# Binder substitutions against Yop proteins translocation protein K

The target is Yop proteins translocation protein K from Yersinia enterocolitica.

Target sequence: MMENYITSFQLRFCPAAYLHLEQLPSLWRSILPYLPQWRDSAHLNAALLDEFSLDTDYEEPHGLGALPLQPQSQLELLLCRLGLVLHGEAIRRCVLASPLQQLLTLVNQETLRQIIVQHELLIGPWPTNWQRPLPTEIESRTMIQSGLAFWLAAMEPQPQAWCKRLSLRLPLATPSEPWLVAESQRPLAQTLCHKLVKQVMPTCSHLFK

Starting minibinder: MTPASIKAVVDALKKLLDDFEADIDNGAPMSLLLAKIKRLRAIISFAEDFLADAIRTSSGQDKRDFKRLYKKVKRHRALYERLKARALAQ

In silico complex, binder last:
Amino acid sequence: MMENYITSFQLRFCPAAYLHLEQLPSLWRSILPYLPQWRDSAHLNAALLDEFSLDTDYEEPHGLGALPLQPQSQLELLLCRLGLVLHGEAIRRCVLASPLQQLLTLVNQETLRQIIVQHELLIGPWPTNWQRPLPTEIESRTMIQSGLAFWLAAMEPQPQAWCKRLSLRLPLATPSEPWLVAESQRPLAQTLCHKLVKQVMPTCSHLFK
Amino acid sequence: MTPASIKAVVDALKKLLDDFEADIDNGAPMSLLLAKIKRLRAIISFAEDFLADAIRTSSGQDKRDFKRLYKKVKRHRALYERLKARALAQ
């Protein structure tokens, strides 16, 4: 797959270029396969800005705000990995075959082992409210949503127009319960996010500074 | 981009309108009908705008094909307006 970064201009004005297909209502999804270059359509961009009520007048955040500009596979992998480490205590204690088999559909065995081994080394002592029990269904989209919610909590509050755009890049899923990150905890939360960027995208970590 | 690609969209739009008519006849909830009214209008407008530009920037057989398809989309809009009126009259 080609690495397709999203420019700030594309993020703001060109939702067709980066929209996850699952985010489209079914009526739109039924016609777009007949337009193989629809992601380049100015007319579709205008229609999608209206469909999703995407205000184009927002201040683009710095630092961790580079997240929606990343290639699709990197974006999903990073948020999924963040979601997984936010369940790392439960993963470390997991002895049941079914949850372990579900986890292995998301990451290979070596990666799962690394998550377990590195858990206590990632940020030192974990705040207890930054760890959750494993859900009944362990799915990639659930971990991505969990990671997304934490990533946003690690940032200062951002305009809804920007947050909607980030969400539109991701598979359709139920939003995660919010994470509580106190202002005094925000530097640690940002450290966690930056460490995961280094693990998942080691050659691109400068893009988040 | 090509007349064949947009023709497929225009034909698919007719099927979406037929499905909408079936929803009305089957007594679908008003919330569903209102959502389809909004989205069908947007898809029709998209097709009209695309074809208007395609007519302006093309020549020869492609231009004639785009003009024919534009007329089809105008007929789809007329059907849409009748279906919208029926849906809102419920």
């Amino acid at each position: 797959m080609m690495e397709n970064y999203i420019t700030s201009f594309q993020l703001r004005f060109c939702p067709a270029a980066y929209l996850h297909l699952e985010q489209l209502p079914s009526l739109w999804r039924s016609i777009l396969p007949y337009l193989p270059q629809w992601r380049d359509s100015a007319h579709l961009n205008a229609a999608l800005l209206d469909e999703f009520s995407l205000d184009t007048d927002y201040e683009e955040p710095h630092g961790l705000g580079a997240l929606p500009l990343q290639p699709q596979s990197q974006l999903e992998l990073l948020l999924c990995r963040l979601g997984l480490v936010l369940h790392g205590e439960a993963i470390r204690r997991c002895v049941l075959a079914s949850p372990l088999q579900q986890l292995l559909t998301l990451v290979n065995q070596e990666t799962l082992r690394q998550i377990i081994v590195q858990h206590e080394l990632l940020i030192g002592p974990w705040p207890t409210n930054w760890q959750r029990p494993l859900p009944t269904e362990i799915e990639s989209r659930t971990m991505i949503q969990s990671g997304l919610a934490f990533w946003l909590a690690a940032m200062e509050p951002q305009p809804q127009a920007w947050c909607k755009r980030l969400s539109l890049r991701l598979p359709l899923a139920t939003p995660s319960e919010p994470w509580l990150v106190a202002e005094s905890q925000r530097p640690l939360a940002q450290t966690l996010c930056h460490k995961l960027v280094k693990q998942v995208m080691p050659t691109c970590s400068h893009l988040f500074k | 981009m090509t007349p064949a690609s947009i023709k497929a969209v225009v034909d698919a739009l007719k099927k979406l309108l037929d499905d909408f008519e079936a929803d009305i006849d089957n007594g679908a909830p008003m919330s569903l009908l209102l959502a389809k009214i909004k989205r069908l209008r947007a898809i029709i407008s998209f097709a009209e705008d695309f074809l208007a530009d395609a007519i302006r920037t093309s020549s020869g057989q492609d231009k004639r094909d785009f003009k024919r398809l534009y007329k089809k989309v105008k007929r789809h809009r007329a059907l849409y307006e009748r279906l919208k009126a029926r849906a809102l009259a419920q």

All structures and outcomes here come from comparing computed models of the complex, not from measurement.

## Around target Trp28 and Tyr34

Q: Binder Ala8 rests on target Tyr34, Arg39 meets target Pro25 and Leu27 and salt-bridges Glu51, and Ala42 grazes target Trp28. Does A8F+R39W+A42V send predicted binding up, down, or leave it flat?

A: Down, so the starting design remains the incumbent, the best so far. Trp39 and Val42 lie against target Trp28, but the pose shifts and binder Ile43 leaves target Leu27 and Ile31. That lost packing may outweigh the gains.

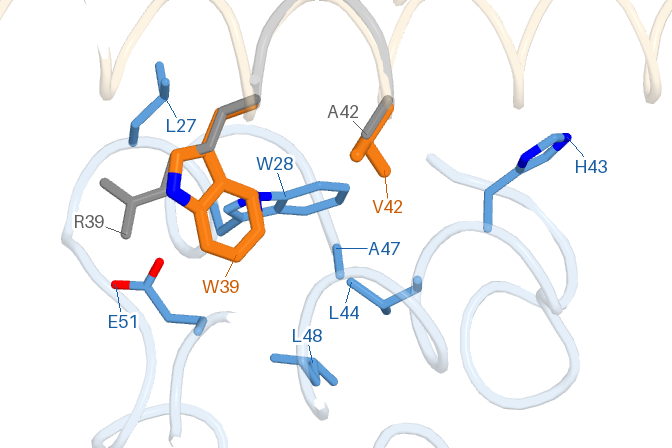
R39W and A42V near target Trp28 and Glu51, with the old binder overlaid on the new pose, old side chains gray, new ones orange and target residues blue. Throughout, dashed lines are the polar contacts of just the one model drawn; some don't hold up in repeat predictions, and the text doesn't count them.

Q: Binder Met1 has no steady partner, Val9 touches target Ile31, Tyr34 and Leu35, and Lys36 meets target Leu27. Will M1H+V9Q+K36Y let the modelled binder engage more strongly?

A: No, about as strongly. In a shifted pose, His1 reaches target Pro36, Gln9 loses target Ile31, and Tyr36 keeps target Leu27. Gains and losses may cancel.

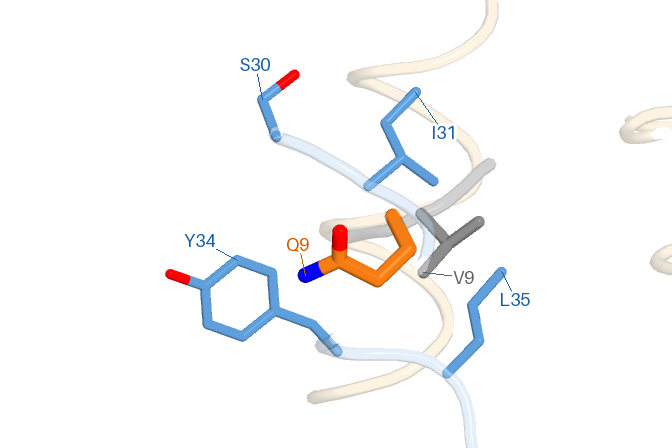
V9Q beside target Ile31, Tyr34 and Leu35, with the old binder overlaid on the new pose.

Q: Binder Met1 is unengaged, Ser5 skims target Tyr34 and Pro36, and Ala42 grazes target Trp28. Does M1T+S5F+A42V reduce predicted affinity?

A: Yes, it reduces it. Thr1 stays free, Phe5 covers target Ile31, Tyr34 and Leu35, and Val42 meets target Ala47, Asp50 and Glu51. Binder Ala8 loses target Tyr34 and Val9 loses target Leu35, so the new ring may displace its neighbours.

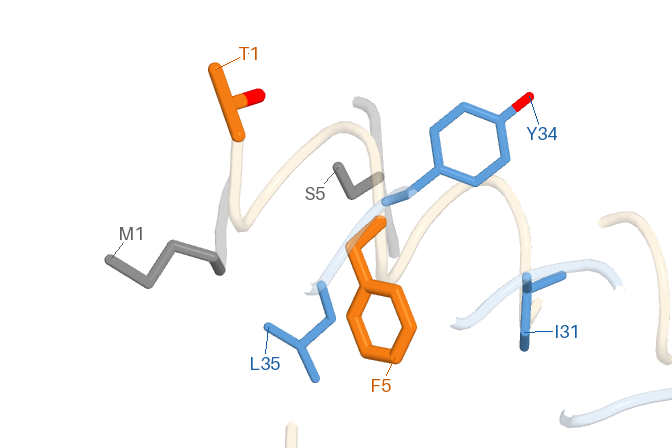
S5F and M1T with target Ile31, Tyr34 and Leu35, the old binder overlaid on the new pose.

Q: Binder Ile43 nestles against target Leu27, Trp28 and Ile31, while Arg41 brushes target Asp50 and Asp49 brushes target His43. With R41W+I43M+D49Y, would the binder be expected to hold more firmly?

A: No, far less firmly. No reliable pose emerges, so contacts cannot explain the drop.

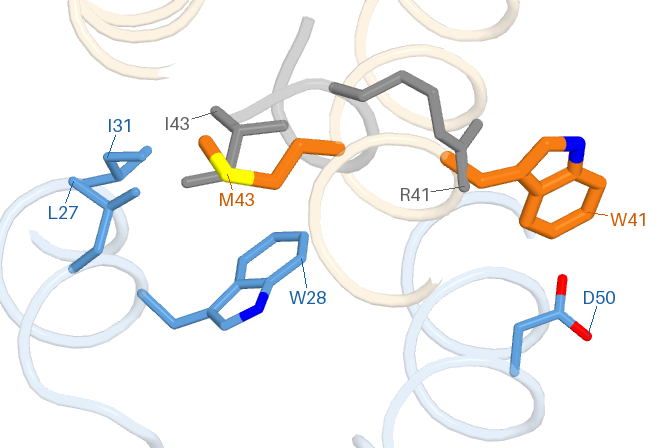
I43M and R41W with target Leu27, Trp28, Ile31 and Asp50.

## The target's Pro36 loop and acidic Asp50–Glu51 patch

Q: Binder Met1 and Lys38 lack steady partners, and Ala42 only grazes target Trp28. Is predicted binding up, down, or flat with M1F+K38Q+A42T?

A: Up, and this variant becomes the incumbent. Phe1 lies against target Leu35, Pro36, Trp38 and Ser41. Gln38 hydrogen-bonds to the backbone of target Glu51, and Thr42 to target Trp28 and Glu51. Both the ring's broad surface and the new polar bonds plausibly help, though this step cannot separate them.

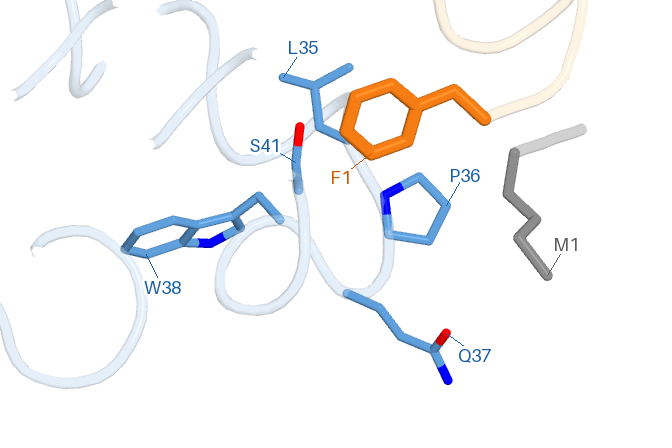
M1F beside target Leu35, Pro36, Trp38 and Ser41.

Q: Binder Phe1 covers the target's Pro36 loop, Arg39 touches target Pro25, Leu27 and Glu51, and Asp49 skims target His43. Will F1M+R39K+D49T strengthen predicted engagement?

A: No, it is far weaker. Met1 retains only target Leu35, Lys39 keeps the salt bridge to target Glu51 but leaves Leu27, and Thr49 meets target His43. Hydrogen bonds from binder Gln38 to target Glu51 and from Thr42 to target Trp28 vanish, suggesting that several patches loosen together.

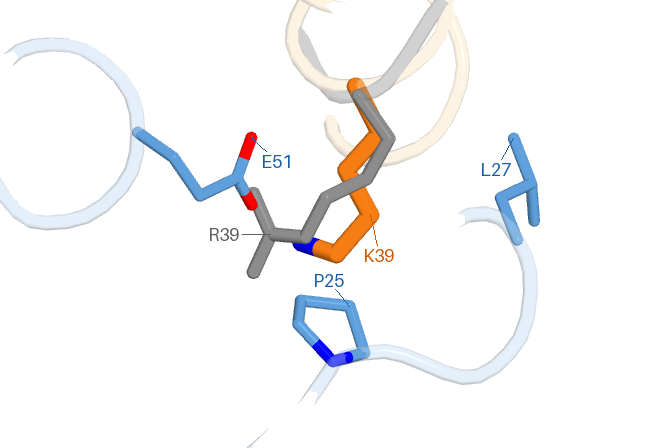
R39K near target Pro25, Leu27 and Glu51.

Q: Binder Ala12 touches target Tyr34, Thr42 hydrogen-bonds to target Trp28 and Glu51, and Phe50 leans on target His43. Does A12L+T42I+F50L reduce computed affinity?

A: No, it raises it, and all three substitutions carry forward. Leu12 reaches target Ser30 and Ile31, Ile42 fits against target Trp28, Ala47, Asp50 and Glu51, and Leu50 makes only glancing contact. Added nonpolar packing may repay the lost hydrogen bonds.

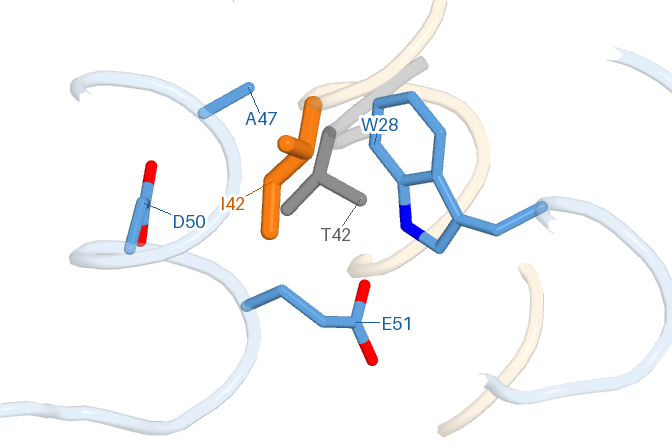
T42I among target Trp28, Ala47, Asp50 and Glu51.

Q: Binder Ser5 skims target Tyr34, Leu35 and Pro36, Arg39 salt-bridges target Glu51, and Ile42 contacts target Trp28 and the acidic patch. With S5H+R39S+I42T, would the modelled hold be firmer?

A: Yes, slightly, making this the incumbent. His5 rests on target Pro36, and Ser39 touches target Leu27 and hydrogen-bonds to Glu51. Thr42 regains its bonds, while binder Gln38 bonds to the backbone of target Asp50 and Glu51. This network may compensate for the missing salt bridge.

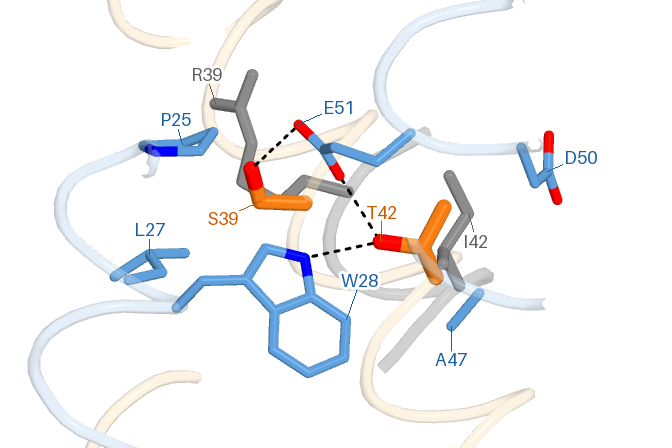
I42T and R39S near target Leu27, Trp28, Asp50 and Glu51.

Q: Binder His5 touches target Pro36, binder Ala47 has no steady partner, and Asp49 grazes target His43. Is predicted binding up, down, or flat with H5N+A47L+D49N?

A: Flat. Asn5 keeps target Pro36 and adds a hydrogen bond to the backbone of Tyr34, while Leu47 and Asn49 stay peripheral. The new bond may do little more than replace one to water.

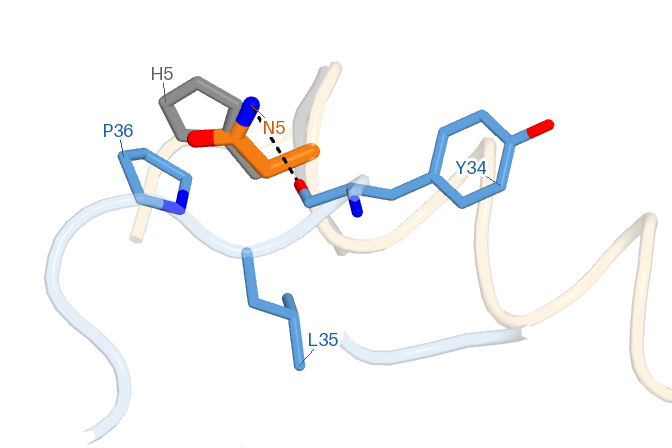
H5N beside target Tyr34, Leu35 and Pro36.

Q: Binder His5 meets target Pro36, Leu16 meets target Leu27 and Ile31, and Thr42 bonds to target Trp28 and Glu51 while touching Asp50. Will H5N+L16M+T42S let the modelled binder engage more strongly?

A: No, slightly less strongly. Asn5 again bonds to target Tyr34, and Met16 keeps leucine's partners. Ser42 preserves the hydrogen bonds but loses target Asp50, hinting that threonine's methyl group supplies useful packing.

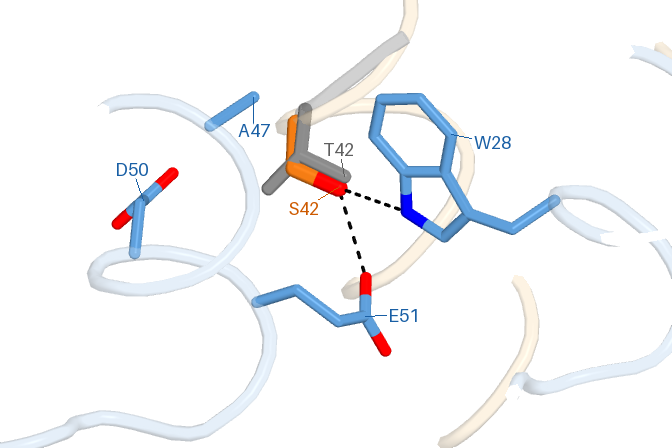
T42S among target Trp28, Ala47, Asp50 and Glu51.

## The target's hydrophobic face and its edges

Q: Binder Phe46 spans target Trp28, Leu35, His43, Leu44 and Ala47, Ser39 bonds to target Glu51, and Asp49 skims target His43. Does S39N+F46V+D49N reduce predicted affinity?

A: Yes, it reduces it. Asn39 keeps the bond and Asn49 settles on target His43, but Val46 falls short of target Leu35, and binder Thr42 loses its bond to target Trp28. Valine probably underfills the ring's space.

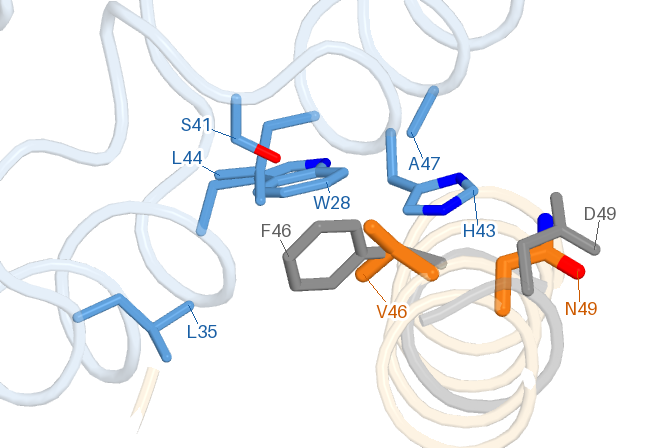
F46V and D49N near target Trp28, Leu35, His43 and Leu44.

Q: Binder Phe1 touches target Leu35, Pro36 and Ser41, His5 meets target Pro36, and Leu40 meets target Leu27. With F1L+H5L+L40W, would the predicted hold be firmer?

A: No, about as firm as before. Leu1 keeps only target Pro36, Leu5 touches target Tyr34 and Pro36, and Trp40 stays on target Leu27. Packing from the other substitutions may offset the smaller side chain at position 1.

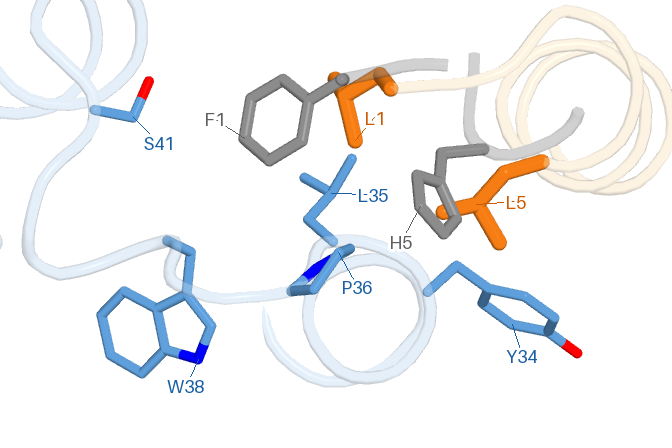
F1L and H5L beside target Tyr34, Leu35 and Pro36.

Q: Binder His5 rests on target Pro36, Leu16 touches target Leu27 and Ile31, and Gln38 bonds to the backbone of target Asp50 and Glu51. Is computed binding up, down, or flat with H5F+L16V+Q38K?

A: Flat. Phe5 keeps target Pro36, Val16 loses target Ile31, and Lys38 bonds to target Ser53 and the Glu51 backbone. One long hydrogen-bond donor seems able to replace another here.

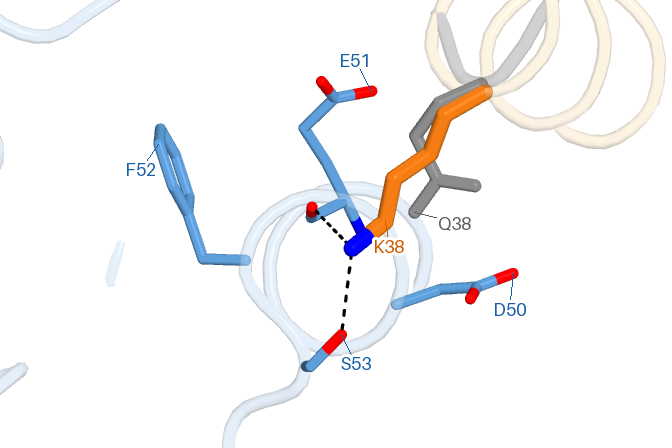
Q38K near target Asp50, Glu51 and Ser53.

Q: Binder Leu12 lies on target Ile31 and Tyr34, with His5 still at target Pro36 and Gln38 at the acidic patch. Will H5N+L12E+Q38R strengthen predicted engagement?

A: No, it is about as strong. Asn5 bonds to the backbone of target Tyr34, and Arg38 to target Ser53 and the Glu51 backbone. Glu12 touches target Ser30, Ile31 and Tyr34, perhaps using its carbon stem much as leucine does.

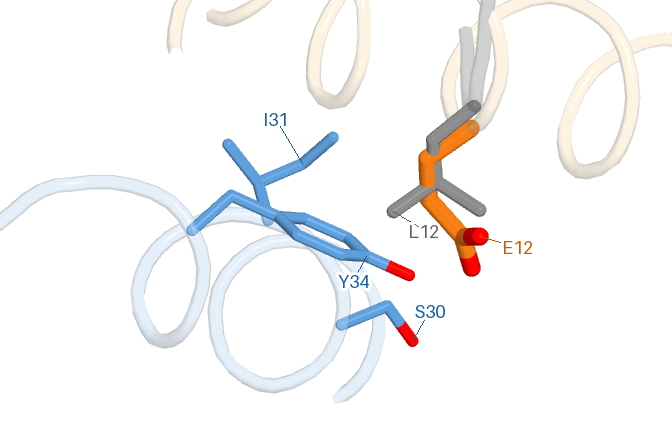
L12E beside target Ser30, Ile31 and Tyr34.

Q: Binder Leu16 and Ile43 share target Leu27 and Ile31, Ile43 also meets target Trp28, and Asp49 grazes target His43. Does L16D+I43F+D49Q reduce expected affinity?

A: Yes, sharply. Asp16 loses target Ile31, Phe43 loses target Trp28, and Gln49 stays marginal. Contacts along the target's Pro36 loop thin out too. A charge against nonpolar surface and an ill-fitting ring are both plausible causes.

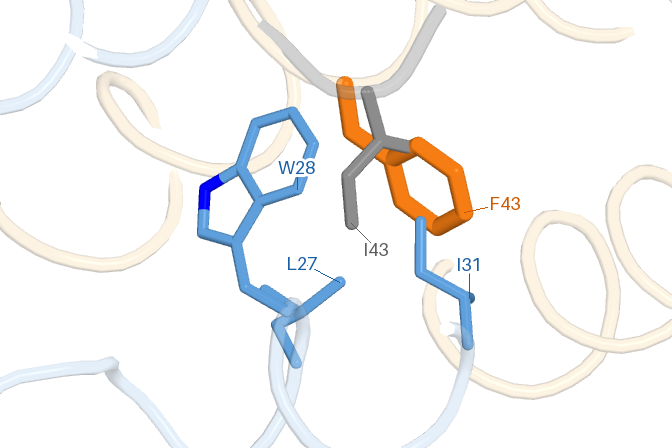
I43F against target Leu27, Trp28 and Ile31.

Q: Binder Gln38 bonds to the acidic patch's backbone, Phe46 sits among target Trp28, Leu35, His43, Leu44 and Ala47, and Asp49 skims target His43. With Q38Y+F46S+D49N, would the modelled binder hold more firmly?

A: No, far less firmly. All three new side chains make only faint contact, and binder Phe1 leaves target Leu35, Pro36 and Ser41. Emptying the site of the Phe46 ring and losing the backbone bonds probably both contribute.

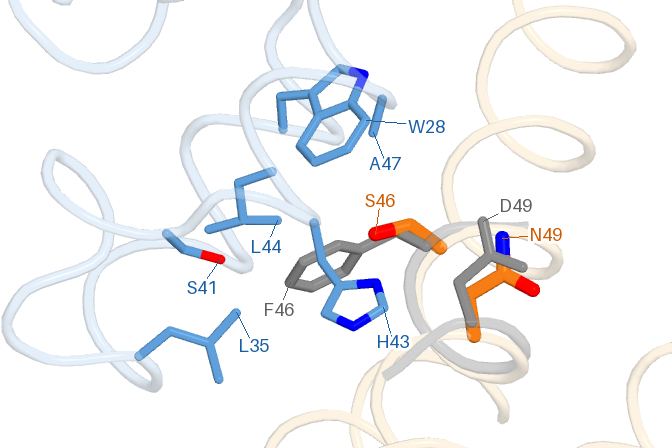
F46S and D49N near target Trp28, His43, Leu44 and Ala47.

Q: Binder Lys7 and Pro29 have no lasting target contact, and Asp49 brushes target His43. Is predicted binding up, down, or flat with K7E+P29D+D49N?

A: Flat. Glu7 and Asp29 remain unengaged and Asn49 still only brushes target His43, which likely explains why the changes in charge matter little.

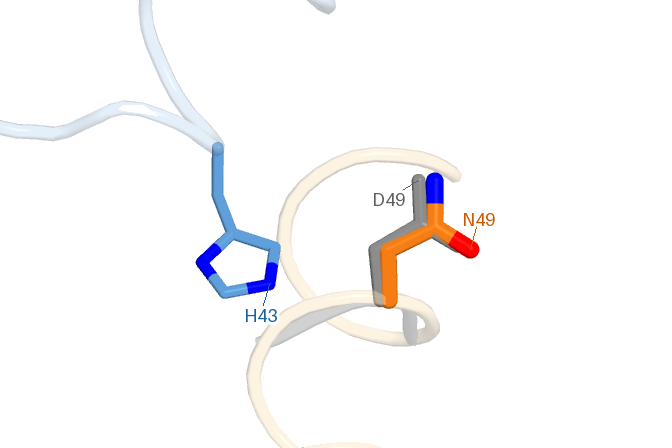
D49N beside target His43.

## What this target wants from a binder

The best design is the incumbent from step 8, predicted to bind far better than the start. It carries M1F+S5H+A12L+K38Q+R39S+A42T+F50L.

Final sequence: FTPAHIKAVVDLLKKLLDDFEADIDNGAPMSLLLAKIQSLRTIISFAEDLLADAIRTSSGQDKRDFKRLYKKVKRHRALYERLKARALAQ

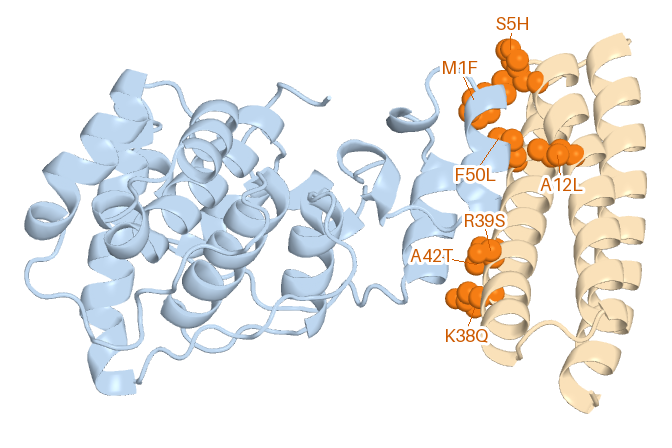
The final complex, with the target pale blue, the binder pale orange and side chains that differ from the start as orange spheres.

The predictions favor a hydrophobic centre. Binder Phe46 spans target Trp28, Leu35 and Leu44, Ile43 and Leu16 cover target Leu27 and Ile31, and Val9 and Leu12 extend the packing toward target Tyr34 and Leu35. Phe1 suits the target's Pro36 loop, although leucine is tolerated in one combination.

At the acidic patch, the predictions favor hydrogen-bond donors: glutamine, lysine or arginine at binder position 38, serine at 39, and threonine at 42, where isoleucine also serves. Binder position 5 accepts varied side chains in the final background, and 7 and 29 tolerate acidic ones.

Because the substitutions come in groups, individual blame remains an inference. Still, the predictions argue against shrinking binder Phe46, replacing Ile43 with methionine or phenylalanine, or putting aspartate at position 16.